The target is a UspA domain-containing protein from Selaginella moellendorffii.

Target sequence: MTRNVGIAIDLSPTSRYALRWALEHFARDGDHIFVLVVRKKEGEDTALFEKAGTPLIPMHDYDEHVLDKYGIQPDPEVFATIREHREKKKFAVDGKVYYGDAREKIIEAVGDLKLDLLVLGSRGLGTVKRALLGSVSNYVINNAPCPVTVVKLPESQSNS

Starting minibinder sequence: MNEDEIEIIIKIKKELIPKYGGEFLDILLKMKKKYKKKYPGRKVIVEAEVDENGDLIITFRVR

Co-folded model of the target and the binder:
Amino acid sequence: MTRNVGIAIDLSPTSRYALRWALEHFARDGDHIFVLVVRKKEGEDTALFEKAGTPLIPMHDYDEHVLDKYGIQPDPEVFATIREHREKKKFAVDGKVYYGDAREKIIEAVGDLKLDLLVLGSRGLGTVKRALLGSVSNYVINNAPCPVTVVKLPESQSNS
Amino acid sequence: MNEDEIEIIIKIKKELIPKYGGEFLDILLKMKKKYKKKYPGRKVIVEAEVDENGDLIITFRVR
Repeated sequence: MTRNVGIAIDLSPTSRYALRWALEHFARDGDHIFVLVVRKKEGEDTALFEKAGTPLIPMHDYDEHVLDKYGIQPDPEVFATIREHREKKKFAVDGKVYYGDAREKIIEAVGDLKLDLLVLGSRGLGTVKRALLGSVSNYVINNAPCPVTVVKLPESQSNS
Repeated sequence: MNEDEIEIIIKIKKELIPKYGGEFLDILLKMKKKYKKKYPGRKVIVEAEVDENGDLIITFRVR
């Protein structure tokens, strides 16, 4: 049975770790993985995308210029992680970009994409190491109608 | 603390526990065994509880 698995990223180190974790421990042969990115609404072009959203963006053989039209900087580490794990398991991976409030849009994605599972990272608020969850992860874990996994990784500082 | 702490929190709504509860617990217990071998000096803790709404909360920590 095919599962629809959503992984929400904001291209931070924490969200990239959450992606790697999900592909390592949750992904199975036959899964459909949706990598979810939520961007801020800016100007009239993003307002149009809010109504319709983007089409699904194949993430295993994409042209980097496809992301440019949606205002997304390609993240080589995200694509390398996907490629690495697809060598071990047969799953489909598509990107989906939403524009607006991340808390609301991630919940909308559950219904929109009929997600069975949702994974996100949590670290993006301040420098408090023992803080519970960021506002996005806290909202999503309490409101999503599917199981939610939050991967919380303390930010490591560089040696400088 | 000198080491990065890893924490994974999974929430499963009450009506979904029969379908997913055991699967997620099994995944995290396998991770516990793997991480204890990989990091023999660190504590690896898996906890499960049911909250006031009947929802299952599973937590995995490496300290």

Nothing here has been measured; every structure and outcome is a prediction.

The first variant makes the swap E7K in the binder's first strand, where Glu7 meets target Lys152 through packing, a backbone hydrogen bond and a salt bridge. Once E7K is in place, the binder is predicted to bind more loosely than the starting design, which is kept. No reliable pose emerges, but lysine would plausibly turn attraction to Lys152 into repulsion.

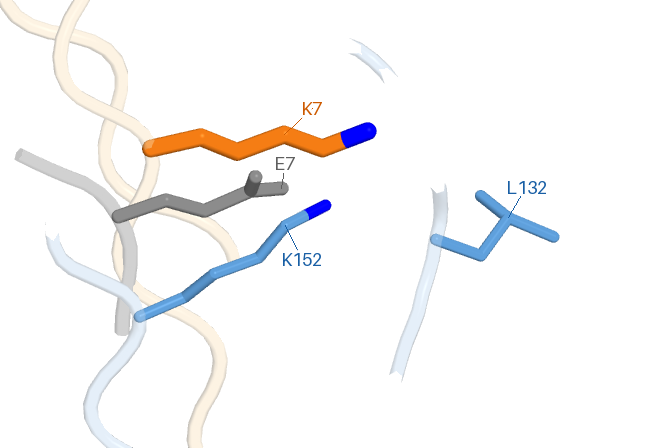
E7K overlaid on the earlier pose, with the old side chain gray, the new one orange, and target Leu132 and Lys152 blue. These views use one predicted model apiece and draw its polar contacts as dashes; the text counts only contacts that most of the models share.

I6L changes binder Ile6, a loop residue resting on target Leu153. Following this swap, the complex shows improved predicted binding, making this the best design so far. Leu6 keeps Leu153 and also reaches target Tyr17, which gains a hydrogen bond from binder Glu3. Leucine branches farther from the backbone, which may help it span both residues.

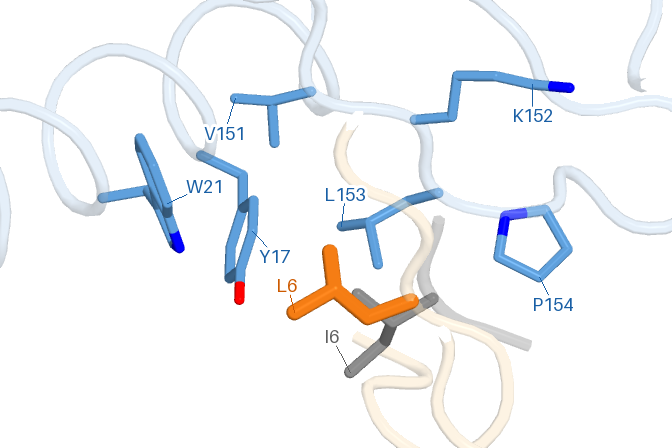
I6L with target Tyr17, Trp21 and Leu153.

The next variant combines I10V, G22Q and M31Q. Binder Ile10 touches target Thr149; in the binder's first helix, Gly22 has no steady partner and Met31 lies against target Trp21 and His25. Against the best design so far, the predicted outcome is a gain, and all three swaps carry forward. Val10 keeps Thr149, Gln22 stays unengaged, and Gln31 retains the packing while adding a hydrogen bond to His25. Binder Lys34 loses its salt bridge to target Glu24. An amide may suit these nitrogen-bearing rings, though no single swap can be credited.

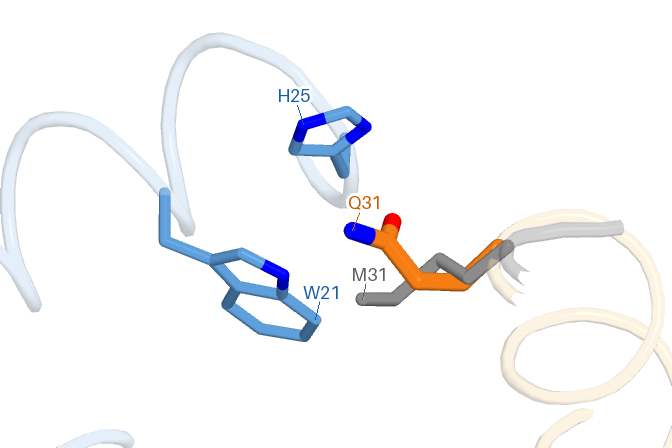
M31Q with target Trp21 and His25.

E7K is tried on this background, where binder Glu7 still pairs with target Lys152. Affinity is expected to decrease sharply, and the swap is dropped. The binder again cannot be placed with confidence, consistent with like charges repelling.

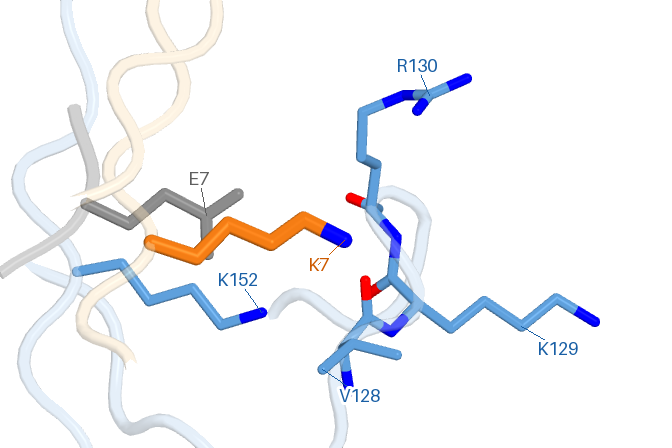
E7K overlaid on the earlier pose, with target Lys129, Arg130 and Lys152.

E3M, L6E and K34V come together. Binder Glu3 and Leu6 both touch target Tyr17, Leu6 also touches Leu153, and binder Lys34 has no steady partner. With these swaps, the modelled binder holds the target more loosely, so they are set aside. Glu6 takes over the hydrogen bond to Tyr17 but leaves Leu153, Met3 and Val34 make no lasting contact, and binder Glu5 slips off target Pro154. Reduced packing around the loop may be the cost.

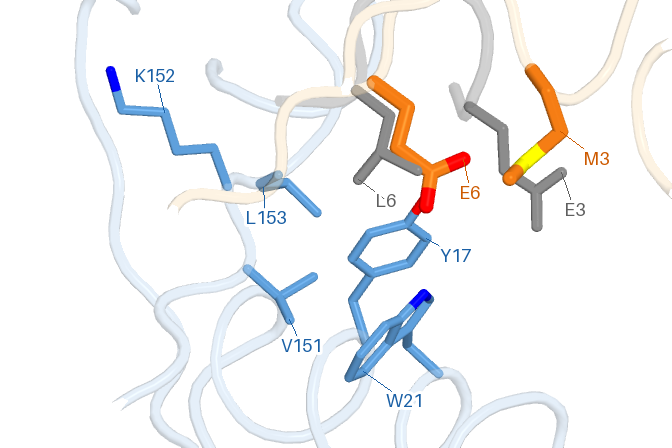
L6E and E3M with target Tyr17 and Leu153.

I12Y replaces binder Ile12, a strand residue sitting against target Pro147. Following the swap, predicted binding is severely impaired, and isoleucine stays. There is no trustworthy pose to inspect, but tyrosine may be too bulky for this spot.

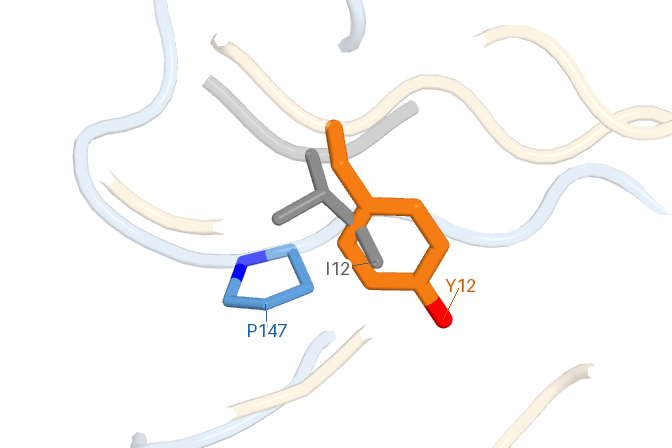
I12Y with target Pro147.

Another variant carries K11Y, L16A and E23I. Binder Lys11 touches target Ile141 and hydrogen-bonds to Asn142 and the Val148 backbone; binder Leu16 touches target Cys146; and binder Glu23 forms salt bridges with target Arg3 and Arg28. The computed outcome is a loss against the best design so far, which stands. Tyr11 keeps Ile141 and the backbone bond, trading Asn142 for target Val128, Leu133 and Val150, but Ala16 and Ile23 engage nothing steadily. Binder Glu3 also leaves target Tyr17, and Leu6 leaves Leu153. These losses may outweigh the new packing.

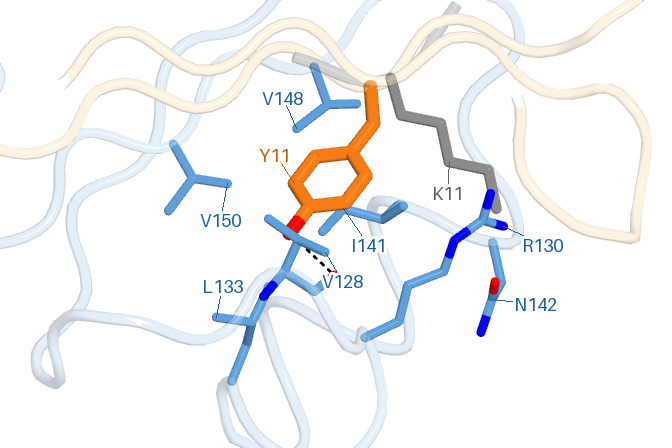
K11Y with target Val128, Leu133, Ile141 and Asn142.

L6W, I8V and Y35M alter binder Leu6, on target Tyr17 and Leu153; binder Ile8, on target Trp21; and the unengaged binder Tyr35. With these swaps, affinity is expected to fall steeply, and none is kept. The binder shifts: Trp6 moves to target Pro154, Val8 touches Trp21 and Val151, and binder Glu3 and Glu5 lose Tyr17 and Pro154. The large indole may not fit where leucine does, though it is not tested alone.

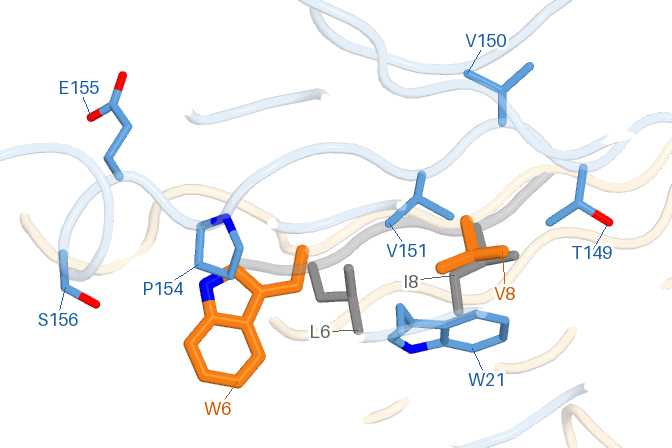
L6W and I8V with target Trp21, Val151 and Pro154.

E7D shortens binder Glu7, the partner of target Lys152. Once it is made, the binder is predicted to bind far more loosely, so glutamate remains. No dependable pose is found. Negative charge alone seems insufficient, and aspartate, a poor strand former, may disturb the backbone pairing.

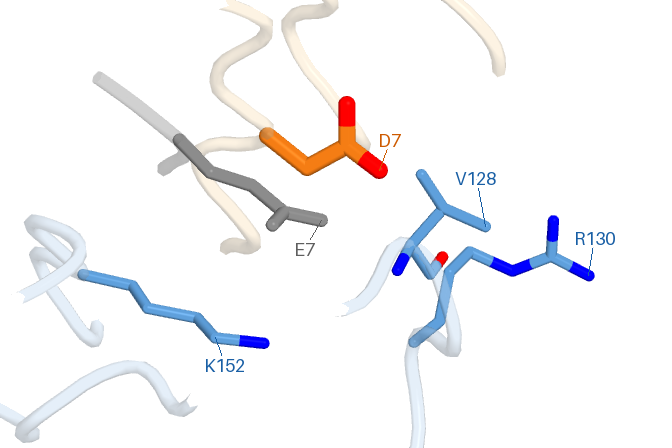
E7D overlaid on the earlier pose, with target Arg130 and Lys152.

E7S removes the charge that binder Glu7 presents to target Lys152. Following this swap, predicted binding is about unchanged, and the best design so far keeps Glu7. Ser7 preserves the backbone bond and packing, binder Ile9 picks up target Leu133, and binder Glu3 stops packing against target Tyr17. The salt bridge appears dispensable while the strands stay paired.

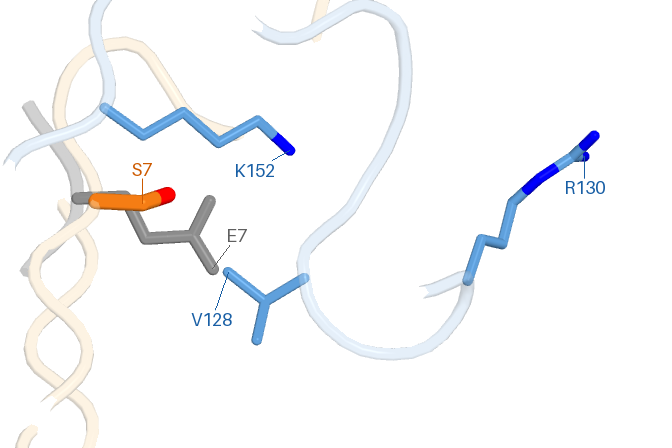
E7S with target Val128, Arg130 and Lys152.

K34H changes binder Lys34, a helix residue currently without a steady target contact. The predicted outcome is a gain, giving a new best design so far. His34 settles against target His25, and this added packing is the likely reason.

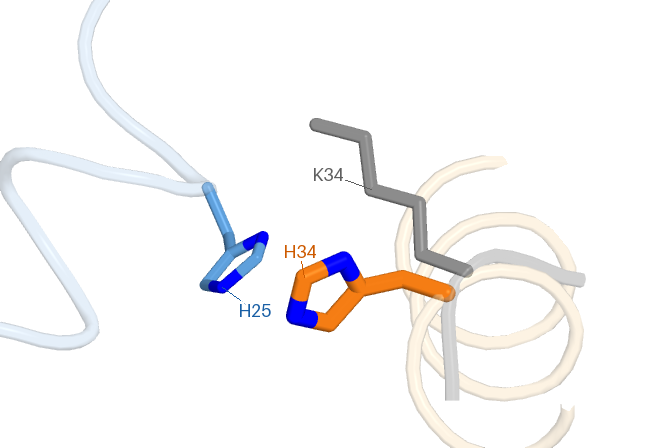
K34H with target His25.

I12P, K13R and H34L arrive together. Binder Ile12 rests on target Pro147, binder Lys13 only grazes target Asn142 and Ala144, and binder His34 meets target His25. Affinity is expected to decrease greatly, and the variant is discarded. Its placement is uncertain and the swaps cannot be separated, though proline, lacking a backbone NH, could well disrupt the strand.

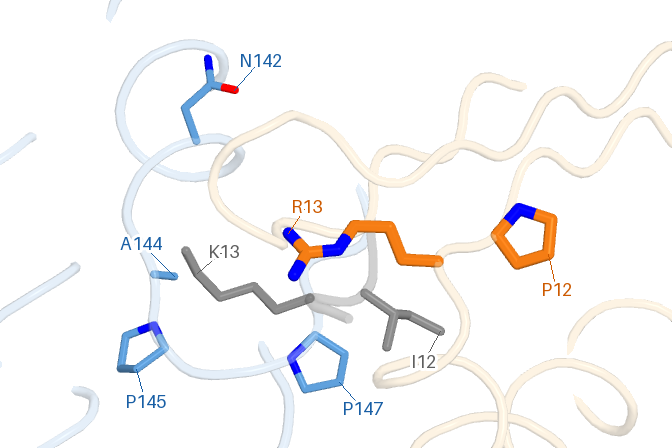
K13R and I12P overlaid on the earlier pose, with target Asn142, Ala144 and Pro147.

Of E23H, K37E and E47W, only the first alters a contact residue: binder Glu23, paired with target Arg3 and Arg28. With all three in place, the modelled binder binds much more loosely, and none carries forward. His23 makes a hydrogen bond to Arg3 in place of the salt bridges, and binder Glu3 loses its hydrogen bond to target Tyr17. Lost charge pairing is a plausible cause, although Glu37 and Trp47, still off the interface, could affect the fold.

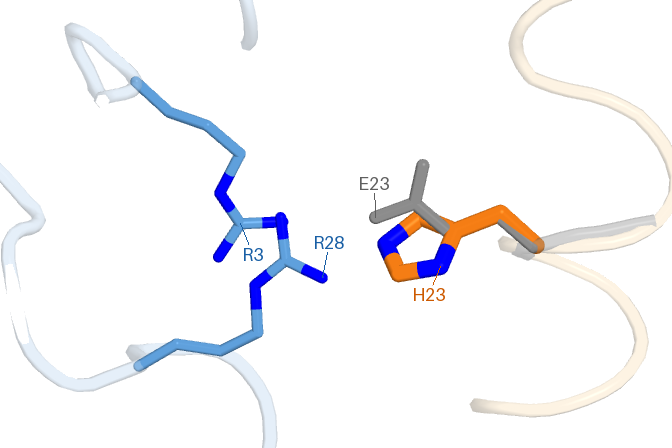
E23H with target Arg3 and Arg28.

I27V trims binder Ile27, which leans from the helix onto target Phe26. Following the swap, computed binding is essentially unchanged, and Ile27 is retained. Valine still reaches Phe26, suggesting that the extra carbon adds little.

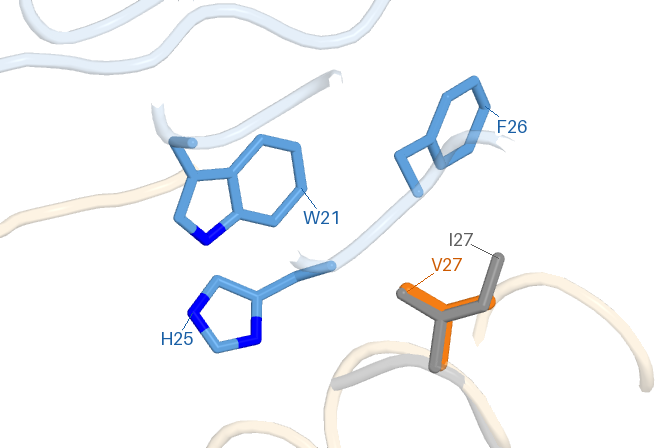
I27V with target Trp21, His25 and Phe26.

V44T changes binder Val44, which lies in the second strand without a steady target contact. The predicted outcome is a gain over the best design so far, and the swap is kept. Thr44 is likewise unengaged, and binder Gln31 loses its packing on target His25, so the contacts do not explain the result.

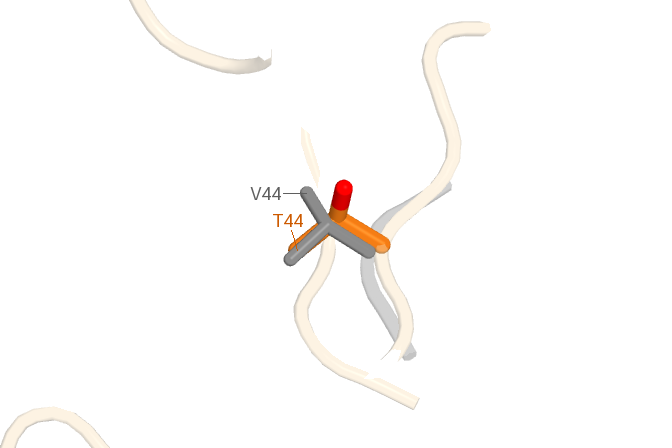
V44T, with no target residue near enough to draw.

E5H, I8R and Q31E change binder Glu5, on target Thr127 and Pro154, and binder Ile8 and Gln31, which respectively pack against and now hydrogen-bond to target Trp21. With these swaps, affinity is expected to drop sharply, and they are rejected. No convincing pose results. Putting charged arginine into a hydrophobic contact is one possible cause, but the other swaps may contribute.

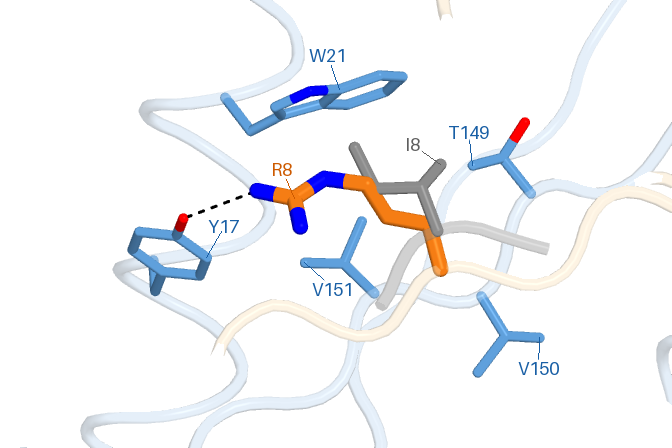
I8R with target Trp21, Thr149 and Val151.

The best design overall carries I6L, I10V, G22Q, M31Q, K34H and V44T, and is predicted to bind far better than the start.

Final sequence: MNEDELEIIVKIKKELIPKYGQEFLDILLKQKKHYKKKYPGRKTIVEAEVDENGDLIITFRVR

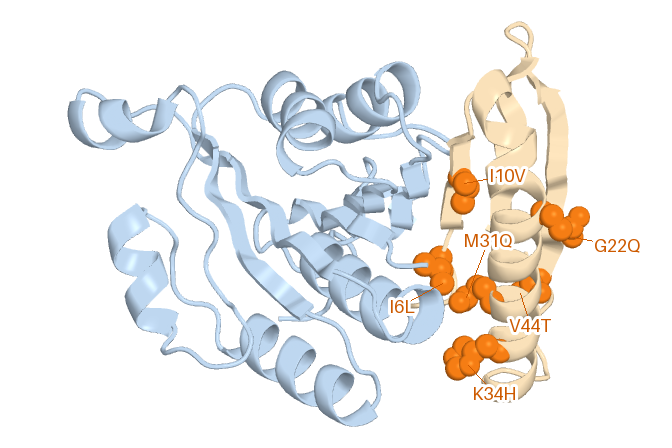
The final complex, with the target pale blue, the binder pale orange and side chains that differ from the start as orange spheres.

The predictions favor a binder strand whose residues 7, 9 and 11 pair with the backbone of target Lys152, Val150 and Val148. Position 7 accepts glutamate or serine, while aliphatic side chains at 8, 10 and 12 cover target Trp21, Thr149 and Pro147. In the preceding loop, Leu6 spans target Tyr17 and Leu153.

Along the binder helix, the favored design sets Leu16, Tyr20 and Phe24 on the hydrophobic patch around target Pro147, with isoleucine or valine at 27 against target Phe26. Acidic Glu23 faces target Arg3 and Arg28, and polar Gln31 and His34 meet target Trp21 and His25. Threonine is preferred at binder position 44 for reasons that remain unclear. The predictions disfavor lysine or aspartate at 7 and tyrosine at 12. Combined swaps argue less certainly against tryptophan or glutamate at 6, arginine at 8, proline at 12 and removing the acid at 23.